# Substitutions in a minibinder against bacterial dCTP deaminase

The target, bacterial dCTP deaminase: MVKSDKWIRNMALEYQMIEPFESDQIRAGISFGLSSYGYDFRLSDKFKIFHPDNSKIIDPKNFAIQNCFKDFEGNICEIPPHSYVLGQTLEYFRIPRNIITICYGKSTYARCGVMINVTPFEPEWEGHATIAIANTTSLPAKVYANEGIGQVIFLQASEECATSYADKKGKYQAQQHITLAKGKG

The starting minibinder: SNWPVIELLLAEHRRLYEWLMRILHQFVRESGDEEQRRVARAIIQDVRDVFLDVMEPVKKGSQ

Structure prediction before any mutation:
Amino acid sequence: MVKSDKWIRNMALEYQMIEPFESDQIRAGISFGLSSYGYDFRLSDKFKIFHPDNSKIIDPKNFAIQNCFKDFEGNICEIPPHSYVLGQTLEYFRIPRNIITICYGKSTYARCGVMINVTPFEPEWEGHATIAIANTTSLPAKVYANEGIGQVIFLQASEECATSYADKKGKYQAQQHITLAKGKG
Amino acid sequence: SNWPVIELLLAEHRRLYEWLMRILHQFVRESGDEEQRRVARAIIQDVRDVFLDVMEPVKKGSQ
């Protein structure tokens, strides 16, 4: 069952499924907030800009991957041509056990050649979701913090899962900050 | 240039698209509620529009 705005609002207000929650569809800028059958989530103002240094050696350990990024905080992040940044949702999500999600970017960015990669939120996962934002064009591209970046649709599973993300102690559980790729978890 | 990274991200984006479309089309086939089917078809169209605008920009520019 695709969950409606009534269910989403109730889960956000009563169980903090989405925090902060915008109960209306805000259309100033790139739209965000509650829709009839989904939620348009926002981009936070914290980014990791991919900045490879050809003179550096890539260490297969996570520490070497972290050295390929520069931290940036601001309301507008500029993505170089043919490059990407890591961002995260402004909202903290808490997904119920009987719910699976479908996540995808907003058309506003897609029309500009800006690709949004966000994986589905698994049952009983919580955290800020990390978003890979890729500029596929030969021009610099802007992304706007505190405005819409993607959307989530909530689907009720016909049966609760035997093992949730929380039960597996998933490596991205309770994610507070932009998370770089972790080893096998 | 960062083109190898963009190719990797495009490949992941294409796999996500295929997975989303499988789930949504299965949902349409299995739903007994016409309103739920209508909503799922609207989501399918929105997903197609968002993903194809990035994955196939040349086709879009020819229109």
């Amino acid at each position: 069952m695709v969950k409606s705005d009534k269910w989403i609002r109730n889960m956000a207000l009563e169980y903090q499924m989405i925090e902060p929650f915008e109960s209306d569809q805000i259309r100033a800028g790139i739209s965000f907030g509650l829709s009839s059958y989904g939620y348009d989530f926002r981009l936070s103002d914290k980014f990791k800009i991919f900045h490879p240094d050809n003179s550096k050696i890539i260490d297969p350990k996570n520490f070497a991957i972290q050295n390929c990024f520069k931290d940036f905080e601001g309301n507008i992040c500029e993505i170089p041509p043919h490059s990407y940044v890591l961002g995260q949702t402004l909202e903290y999500f808490r997904i119920p056990r009987n719910i699976i999600t479908i996540c995808y970017g907003k058309s506003t960015y897609a029309r500009c050649g800006v690709m949004i990669n966000v994986t589905p939120f698994e049952p009983e996962w919580e955290g800020h979701a990390t978003i890979a934002i890729a500029n596929t064009t030969s021009l610099p591209a802007k992304v706007y913090a505190n405005e819409g970046i993607g959307q989530v649709i909530f689907l009720q599973a016909s049966e609760e899962c035997a093992t949730s993300y929380a039960d597996k102690k998933g490596k991205y559980q309770a994610q507070q900050h932009i998370t770089l790729a972790k080893g096998k978890g | 240039s960062n083109w190898p990274v963009i190719e990797l991200l495009l490949a992941e984006h294409r796999r996500l698209y295929e997975w989303l479309m499988r789930i949504l089309h299965q949902f349409v086939r299995e739903s007994g509620d016409e309103e739920q089917r209508r909503v799922a078809r609207a989501i399918i169209q929105d997903v197609r529009d968002v993903f194809l605008d990035v994955m196939e920009p040349v086709k879009k520019g020819s229109q």

All structures and binding outcomes described here were predicted by computation, not measured in the laboratory.

Trial 1. Leu16→Met in binder helix 1 and Gln36→Ile in helix 2 were together predicted to be a strongly affinity-reducing change. In the parent (the best design so far, here the starting one), Leu16 only grazed target Val118 and Pro120, whereas Gln36 lay against target Met1 and Val2 and hydrogen-bonded to the Val2 backbone. The variant could not be placed reliably on the target. An isoleucine side chain cannot form that hydrogen bond, which may have mattered, but neither substitution was tested alone. Both were discarded.

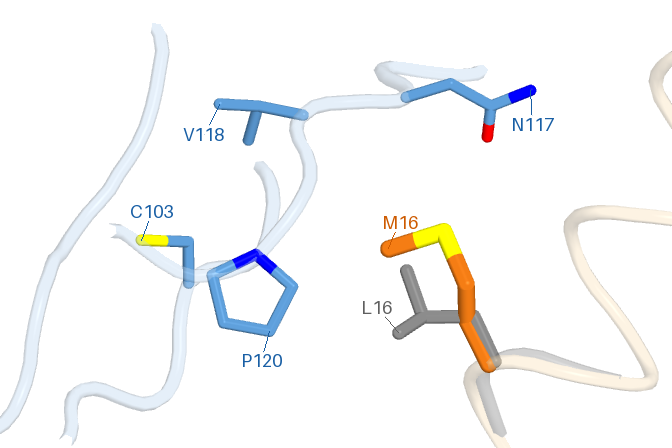
Binder Leu16→Met, with the old side chain in gray, the new one in orange, and target Cys103, Asn117, Val118 and Pro120 in blue. In every panel, a dashed line is a polar contact in that particular model; the text goes by what most predictions agree on, which may be fewer bonds.

Trial 2. With Pro57→Gln in binder helix 2, the target was predicted to be held far more tightly. Pro57 had made no lasting contact; Gln57 rested against target Arg111, Cys112 and Gly113 and hydrogen-bonded to the Arg111 backbone. Elsewhere, binder His13 gained a hydrogen bond to the backbone of target Ile116, binder Leu16 met target Asn117 and Thr119, and binder Phe51 left target Tyr104. Proline lacks the amide hydrogen used in helical hydrogen bonding, so its removal may have let the binder seat better. This variant became the parent.

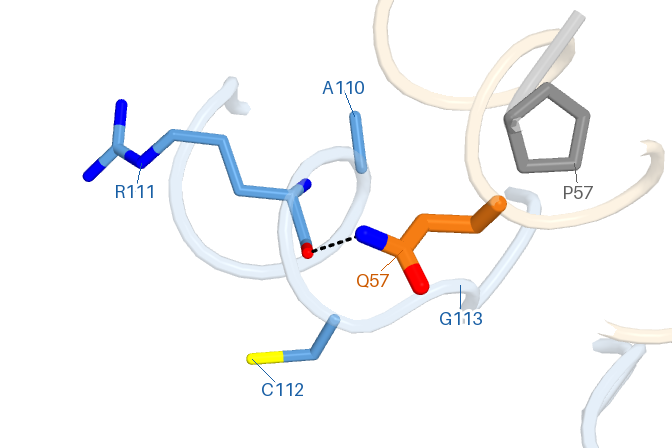
Binder Pro57→Gln beside target Ala110, Arg111, Cys112 and Gly113.

Trial 3. The Gly32→Asp variant was expected to bind about as tightly as the parent. In this loop between the binder's helices, neither residue made steady contact with the target, so the added charge probably faced solvent. The parent was retained.

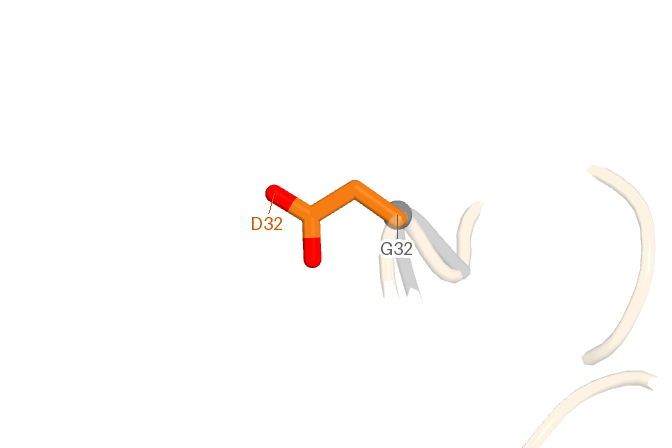
Binder Gly32→Asp, with no target residue near enough to be drawn.

Trial 4. Val47→Ser with Gln57→Phe, both in binder helix 2, left predicted complex formation essentially unaffected. Serine touched target Tyr104 as valine had. Phe57 gave up the hydrogen bond to target Arg111 but still covered Arg111, Cys112 and Gly113, and also reached Thr137. Binder Leu20 gained contact with target Tyr104, while binder Ile43 lost target Val2. Unless the substitutions offset each other, the glutamine's hydrogen bond was dispensable. Neither was carried forward.

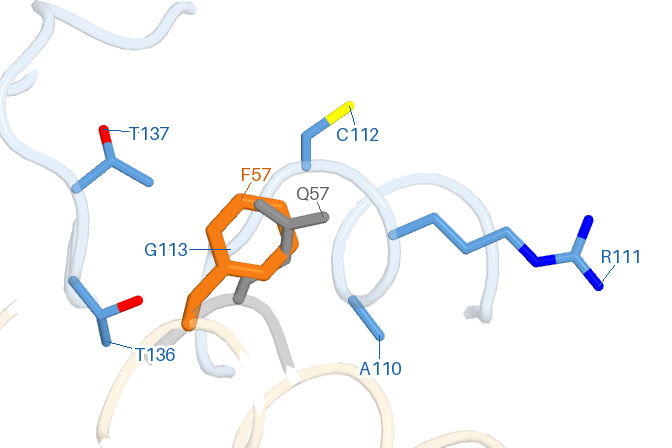
Binder Gln57→Phe near target Arg111, Cys112, Gly113 and Thr137.

Trial 5. Leu9→Lys in binder helix 1 and Val54→Ala in helix 2 were computed to reduce affinity greatly. Leu9 had leaned on target Tyr84, its backbone hydrogen-bonded to Asn117, and Val54 had covered target Ala110 and Met115. No dependable binding arrangement emerged for the variant. Placing a charge in one nonpolar contact and shrinking another could each have been costly, although their shares could not be separated. The parent stood.

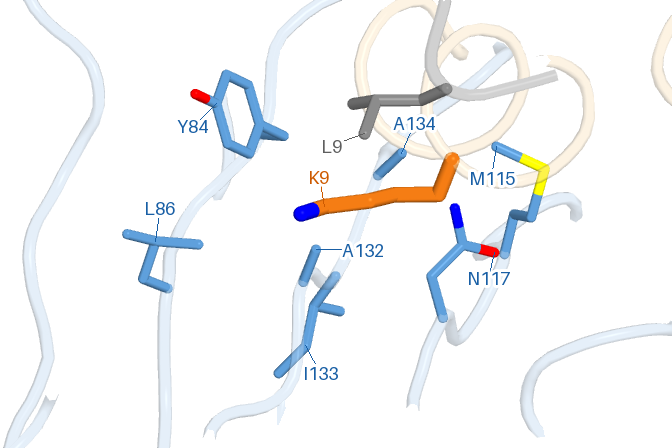
Binder Leu9→Lys laid onto the parent's pose, near target Tyr84, Met115, Asn117, Ala132 and Ala134.

Trial 6. Had His13→Val been adopted in binder helix 1, the predicted hold on the target would have been far weaker. His13 had contacted target Met115 and Asn117 and formed hydrogen bonds to Asn117 and the Ile116 backbone. The variant's position on the target was uncertain. Valine's short, branched side chain has no polar group, so it presumably could not serve these partners. The histidine stayed.

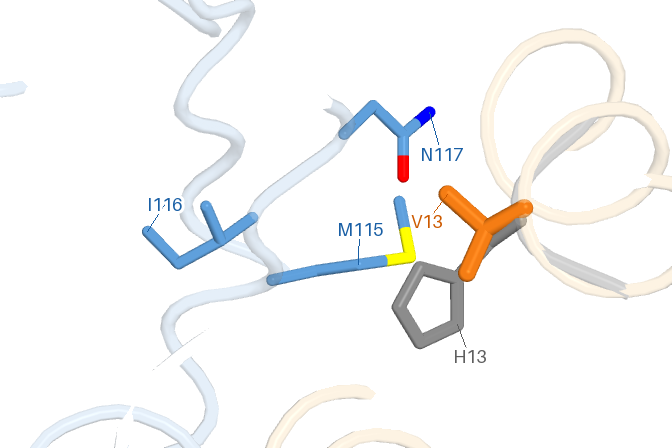
Binder His13→Val laid onto the parent's pose, beside target Met115, Ile116 and Asn117.

Trial 7. The Phe27→Met variant was expected to bind about as well as the parent. Late in binder helix 1, methionine preserved the ring's contacts with target Met1 and Val2 and added Leu155. Binder Glu35 gained a hydrogen bond to target Tyr37, while binder Ile23 lost touch with target Ile102. An aromatic ring was apparently unnecessary here, and the parent was unchanged.

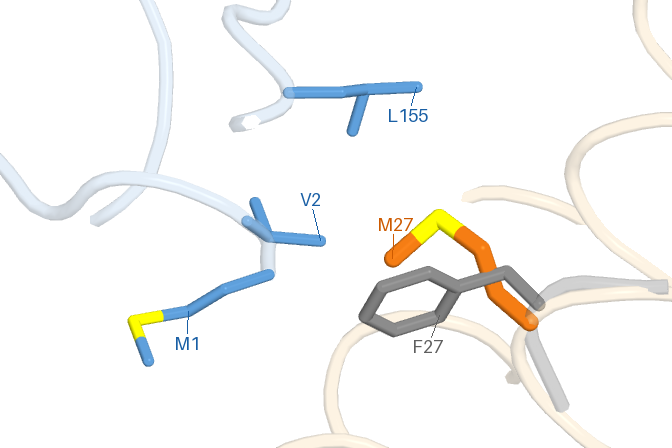
Binder Phe27→Met with target Met1, Val2 and Leu155.

Trial 8. Asp53→Leu in binder helix 2 had little effect on modelled complex formation. Both side chains lay against target Ala110 and Arg111. Although an acid beside an arginine can be favorable, the charge seemed to offer no net advantage over a nonpolar contact. Leucine was not adopted.

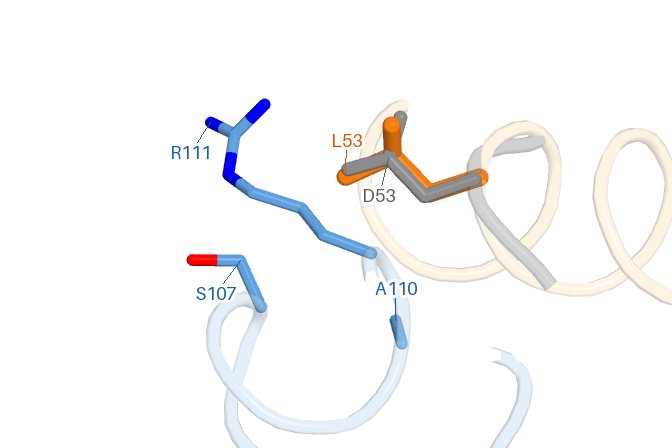
Binder Asp53→Leu beside target Ser107, Ala110 and Arg111.

Trial 9. Asp53→Ala, at the same binder position, was predicted to be an affinity-neutral change. Even a methyl group maintained contact with target Ala110 and Arg111, suggesting that size mattered as little as charge. The parent was kept.

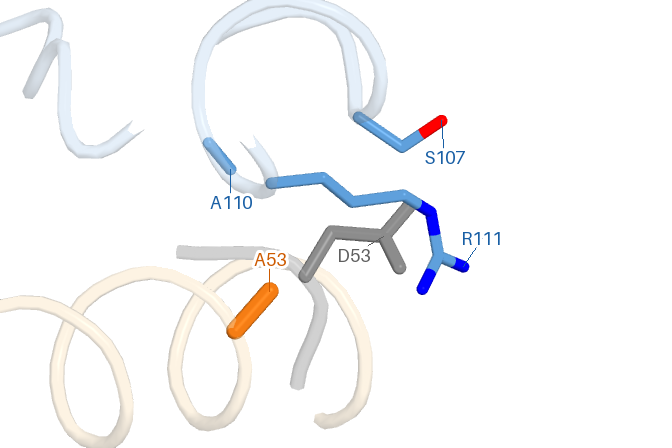
Binder Asp53→Ala beside target Ser107, Ala110 and Arg111.

Trial 10. With Val5→Ile early in binder helix 1 and Asp53→Ser in helix 2, the target was predicted to be held about equally tightly. Ile5 kept valine's contacts with target Phe50 and Tyr84 but not with Ile58, and Ser53 remained against target Ala110 and Arg111. Either branched hydrophobic residue seemed adequate for the two aromatic rings. Neither substitution was retained.

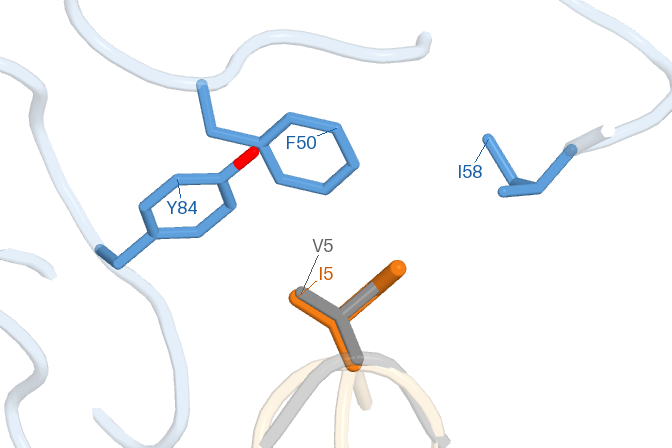
Binder Val5→Ile among target Phe50, Ile58 and Tyr84.

Trial 11. The Leu10→Glu variant was expected to bind far more weakly than the parent. From binder helix 1, Leu10 had pressed against target Met115, as did binder His13 and Val54. With glutamate, no convincing complex was obtained. A carboxylate would probably have to shed water to approach the methionine, with little in return. Leucine was kept.

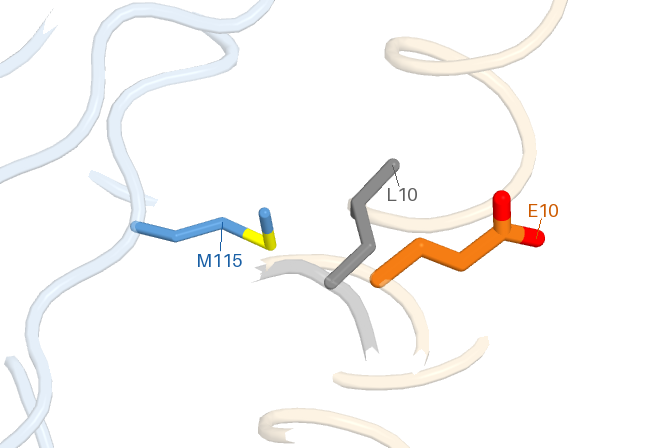
Binder Leu10→Glu next to target Met115.

Trial 12. Leu9→Met in binder helix 1 neither favored nor disfavored predicted complex formation appreciably. Methionine retained the contact with target Tyr84 and the hydrogen bond from its own backbone to Asn117, and extended to target Ala132 and Ala134. The site evidently accepted another nonpolar chain of similar size, but wider contact brought no clear benefit. The parent remained.

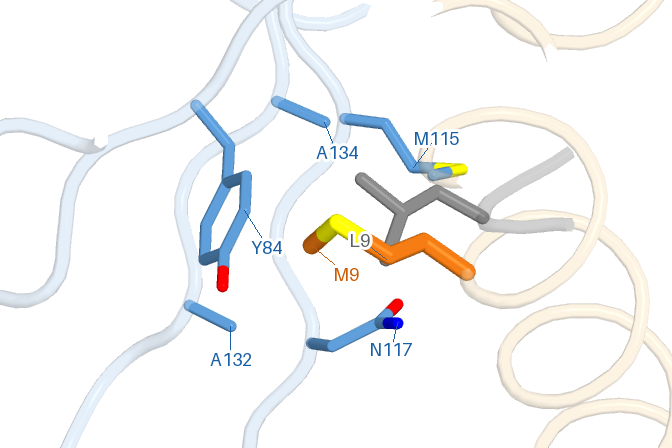
Binder Leu9→Met near target Tyr84, Asn117, Ala132 and Ala134.

Trial 13. His13→Asn in binder helix 1 was computed to be an affinity-reducing change. Asparagine still touched target Met115 and hydrogen-bonded to Asn117, but lost the packing against Asn117 and the bond to the Ile116 backbone. The penalty was smaller than with valine, consistent with a small polar residue doing part of histidine's work. The substitution was dropped.

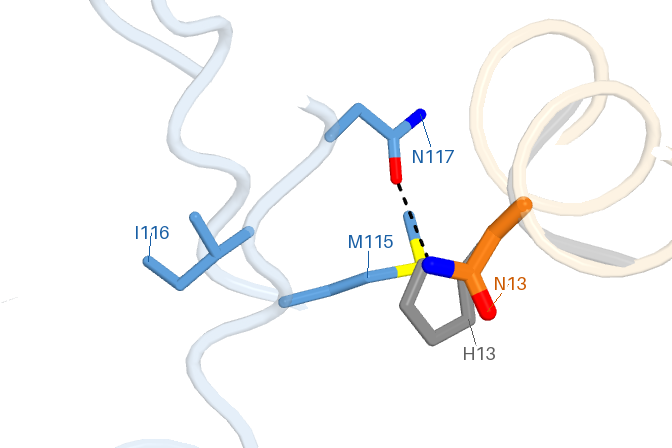
Binder His13→Asn beside target Met115, Ile116 and Asn117.

Trial 14. With Trp19→Arg and Leu20→Asn in binder helix 1, the target was predicted to be held more tightly. Arg19 kept tryptophan's contact with target Pro120 and added a hydrogen bond to the Thr101 backbone. Asn20 kept leucine's contact with target Ile102 and added a bond to the Cys103 backbone. Binder Ile23 also reached target Ile100, while binder His13 and Leu16 lost packing against target Asn117 and Thr119, respectively. Polar side chains may have suited this target strand by pairing with its available backbone groups, though neither substitution could be credited alone. Both passed into the new parent.

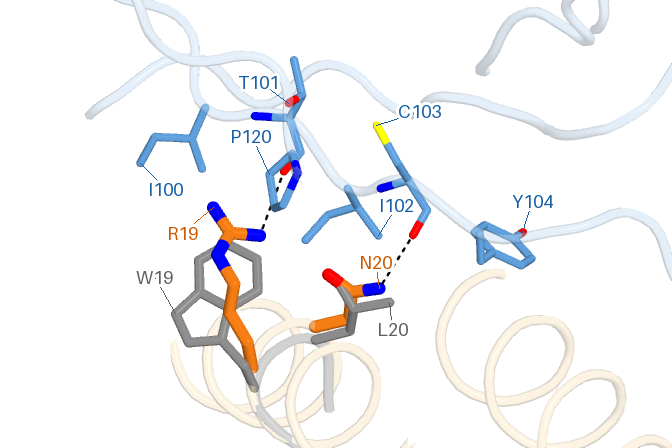
Binder Trp19→Arg and Leu20→Asn with target Ile100, Thr101, Ile102, Cys103 and Pro120.

Trial 15. The Gln57→Lys variant was expected to bind about as tightly as this new parent. From binder helix 2, lysine touched target Arg111 and Gly113 but lost the Cys112 contact and the backbone hydrogen bond. Together with the phenylalanine variant, this suggested that the gain in trial 2 owed more to replacing proline than to glutamine's particular chemistry. Gln57 was retained.

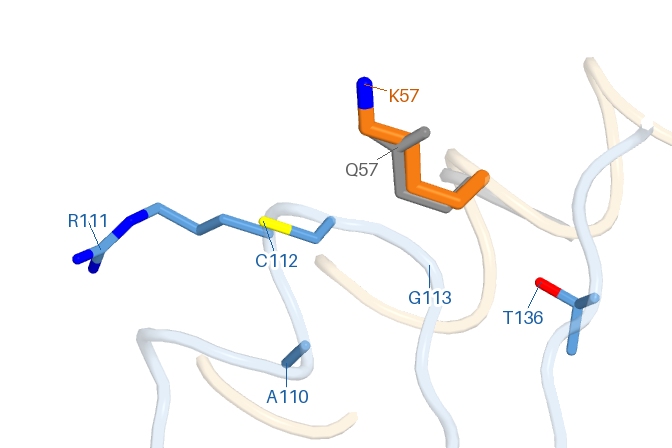
Binder Gln57→Lys near target Arg111, Cys112, Gly113 and Thr136.

Trial 16. Leu24→Val with Phe27→Arg, both in binder helix 1, left computed complex formation much as it was. The shorter Val24 only brushed target Ile102, where leucine had made full contact. Arg27 left target Met1 and Val2 for Leu155 and a hydrogen bond to the Gln156 backbone, and binder Ile23 also met Leu155. The gains may have balanced the losses. Neither substitution was kept.

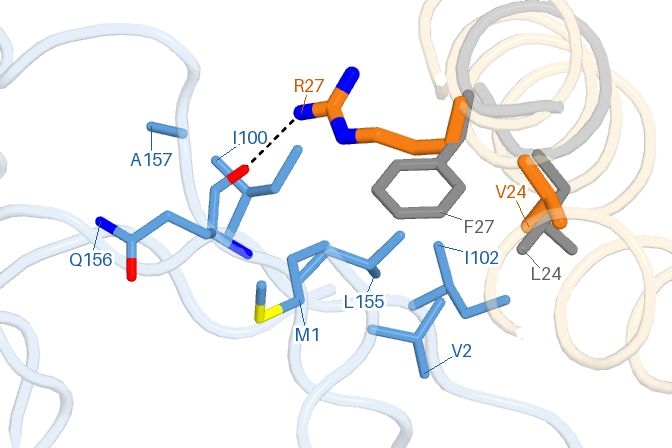
Binder Leu24→Val and Phe27→Arg with target Met1, Val2, Ile102, Leu155 and Gln156.

The best design overall came from trial 14. It carried Trp19→Arg, Leu20→Asn and Pro57→Gln, had a confidently modelled interface, and was predicted to bind far better than the start.

Its sequence: SNWPVIELLLAEHRRLYERNMRILHQFVRESGDEEQRRVARAIIQDVRDVFLDVMEQVKKGSQ

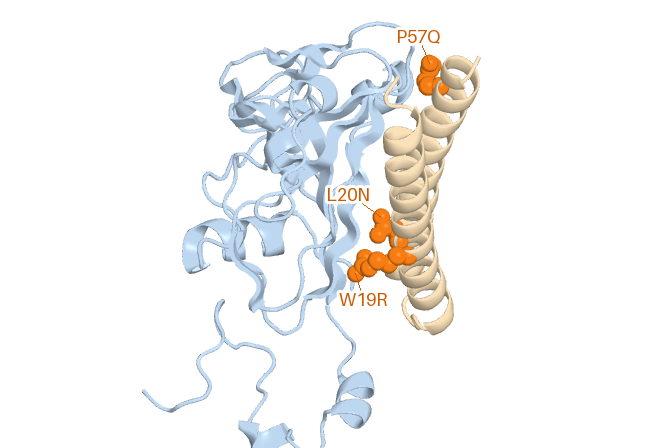
The final complex, with the target in pale blue, the binder in pale orange and the side chains that differ from the start as orange spheres.

Against this target, the predictions favored a binder anchored on the strand from Met115 to Asn117. Binder Leu10 supplied nonpolar contact there, and His13 supplied hydrogen bonds that asparagine only partly reproduced. Nearby, leucine or methionine at binder position 9 and valine or isoleucine at position 5 suited target Tyr84. The predictions also favored binder Arg19 and Asn20 as a pair, bonding to the backbone of target Thr101 and Cys103, and a helix-compatible residue at position 57, facing target Arg111 to Gly113. Binder positions 27, 32 and 53 tolerated every replacement tried.

The predictions disfavored proline at binder position 57, an acid at position 10, and valine or asparagine in place of His13. They also argued against Lys9 with Ala54 and against Met16 with Ile36. Because those substitutions were tested only in pairs, the cautious choice was to keep position 9 nonpolar and to preserve Leu16, Val54 and the hydrogen-bonding Gln36.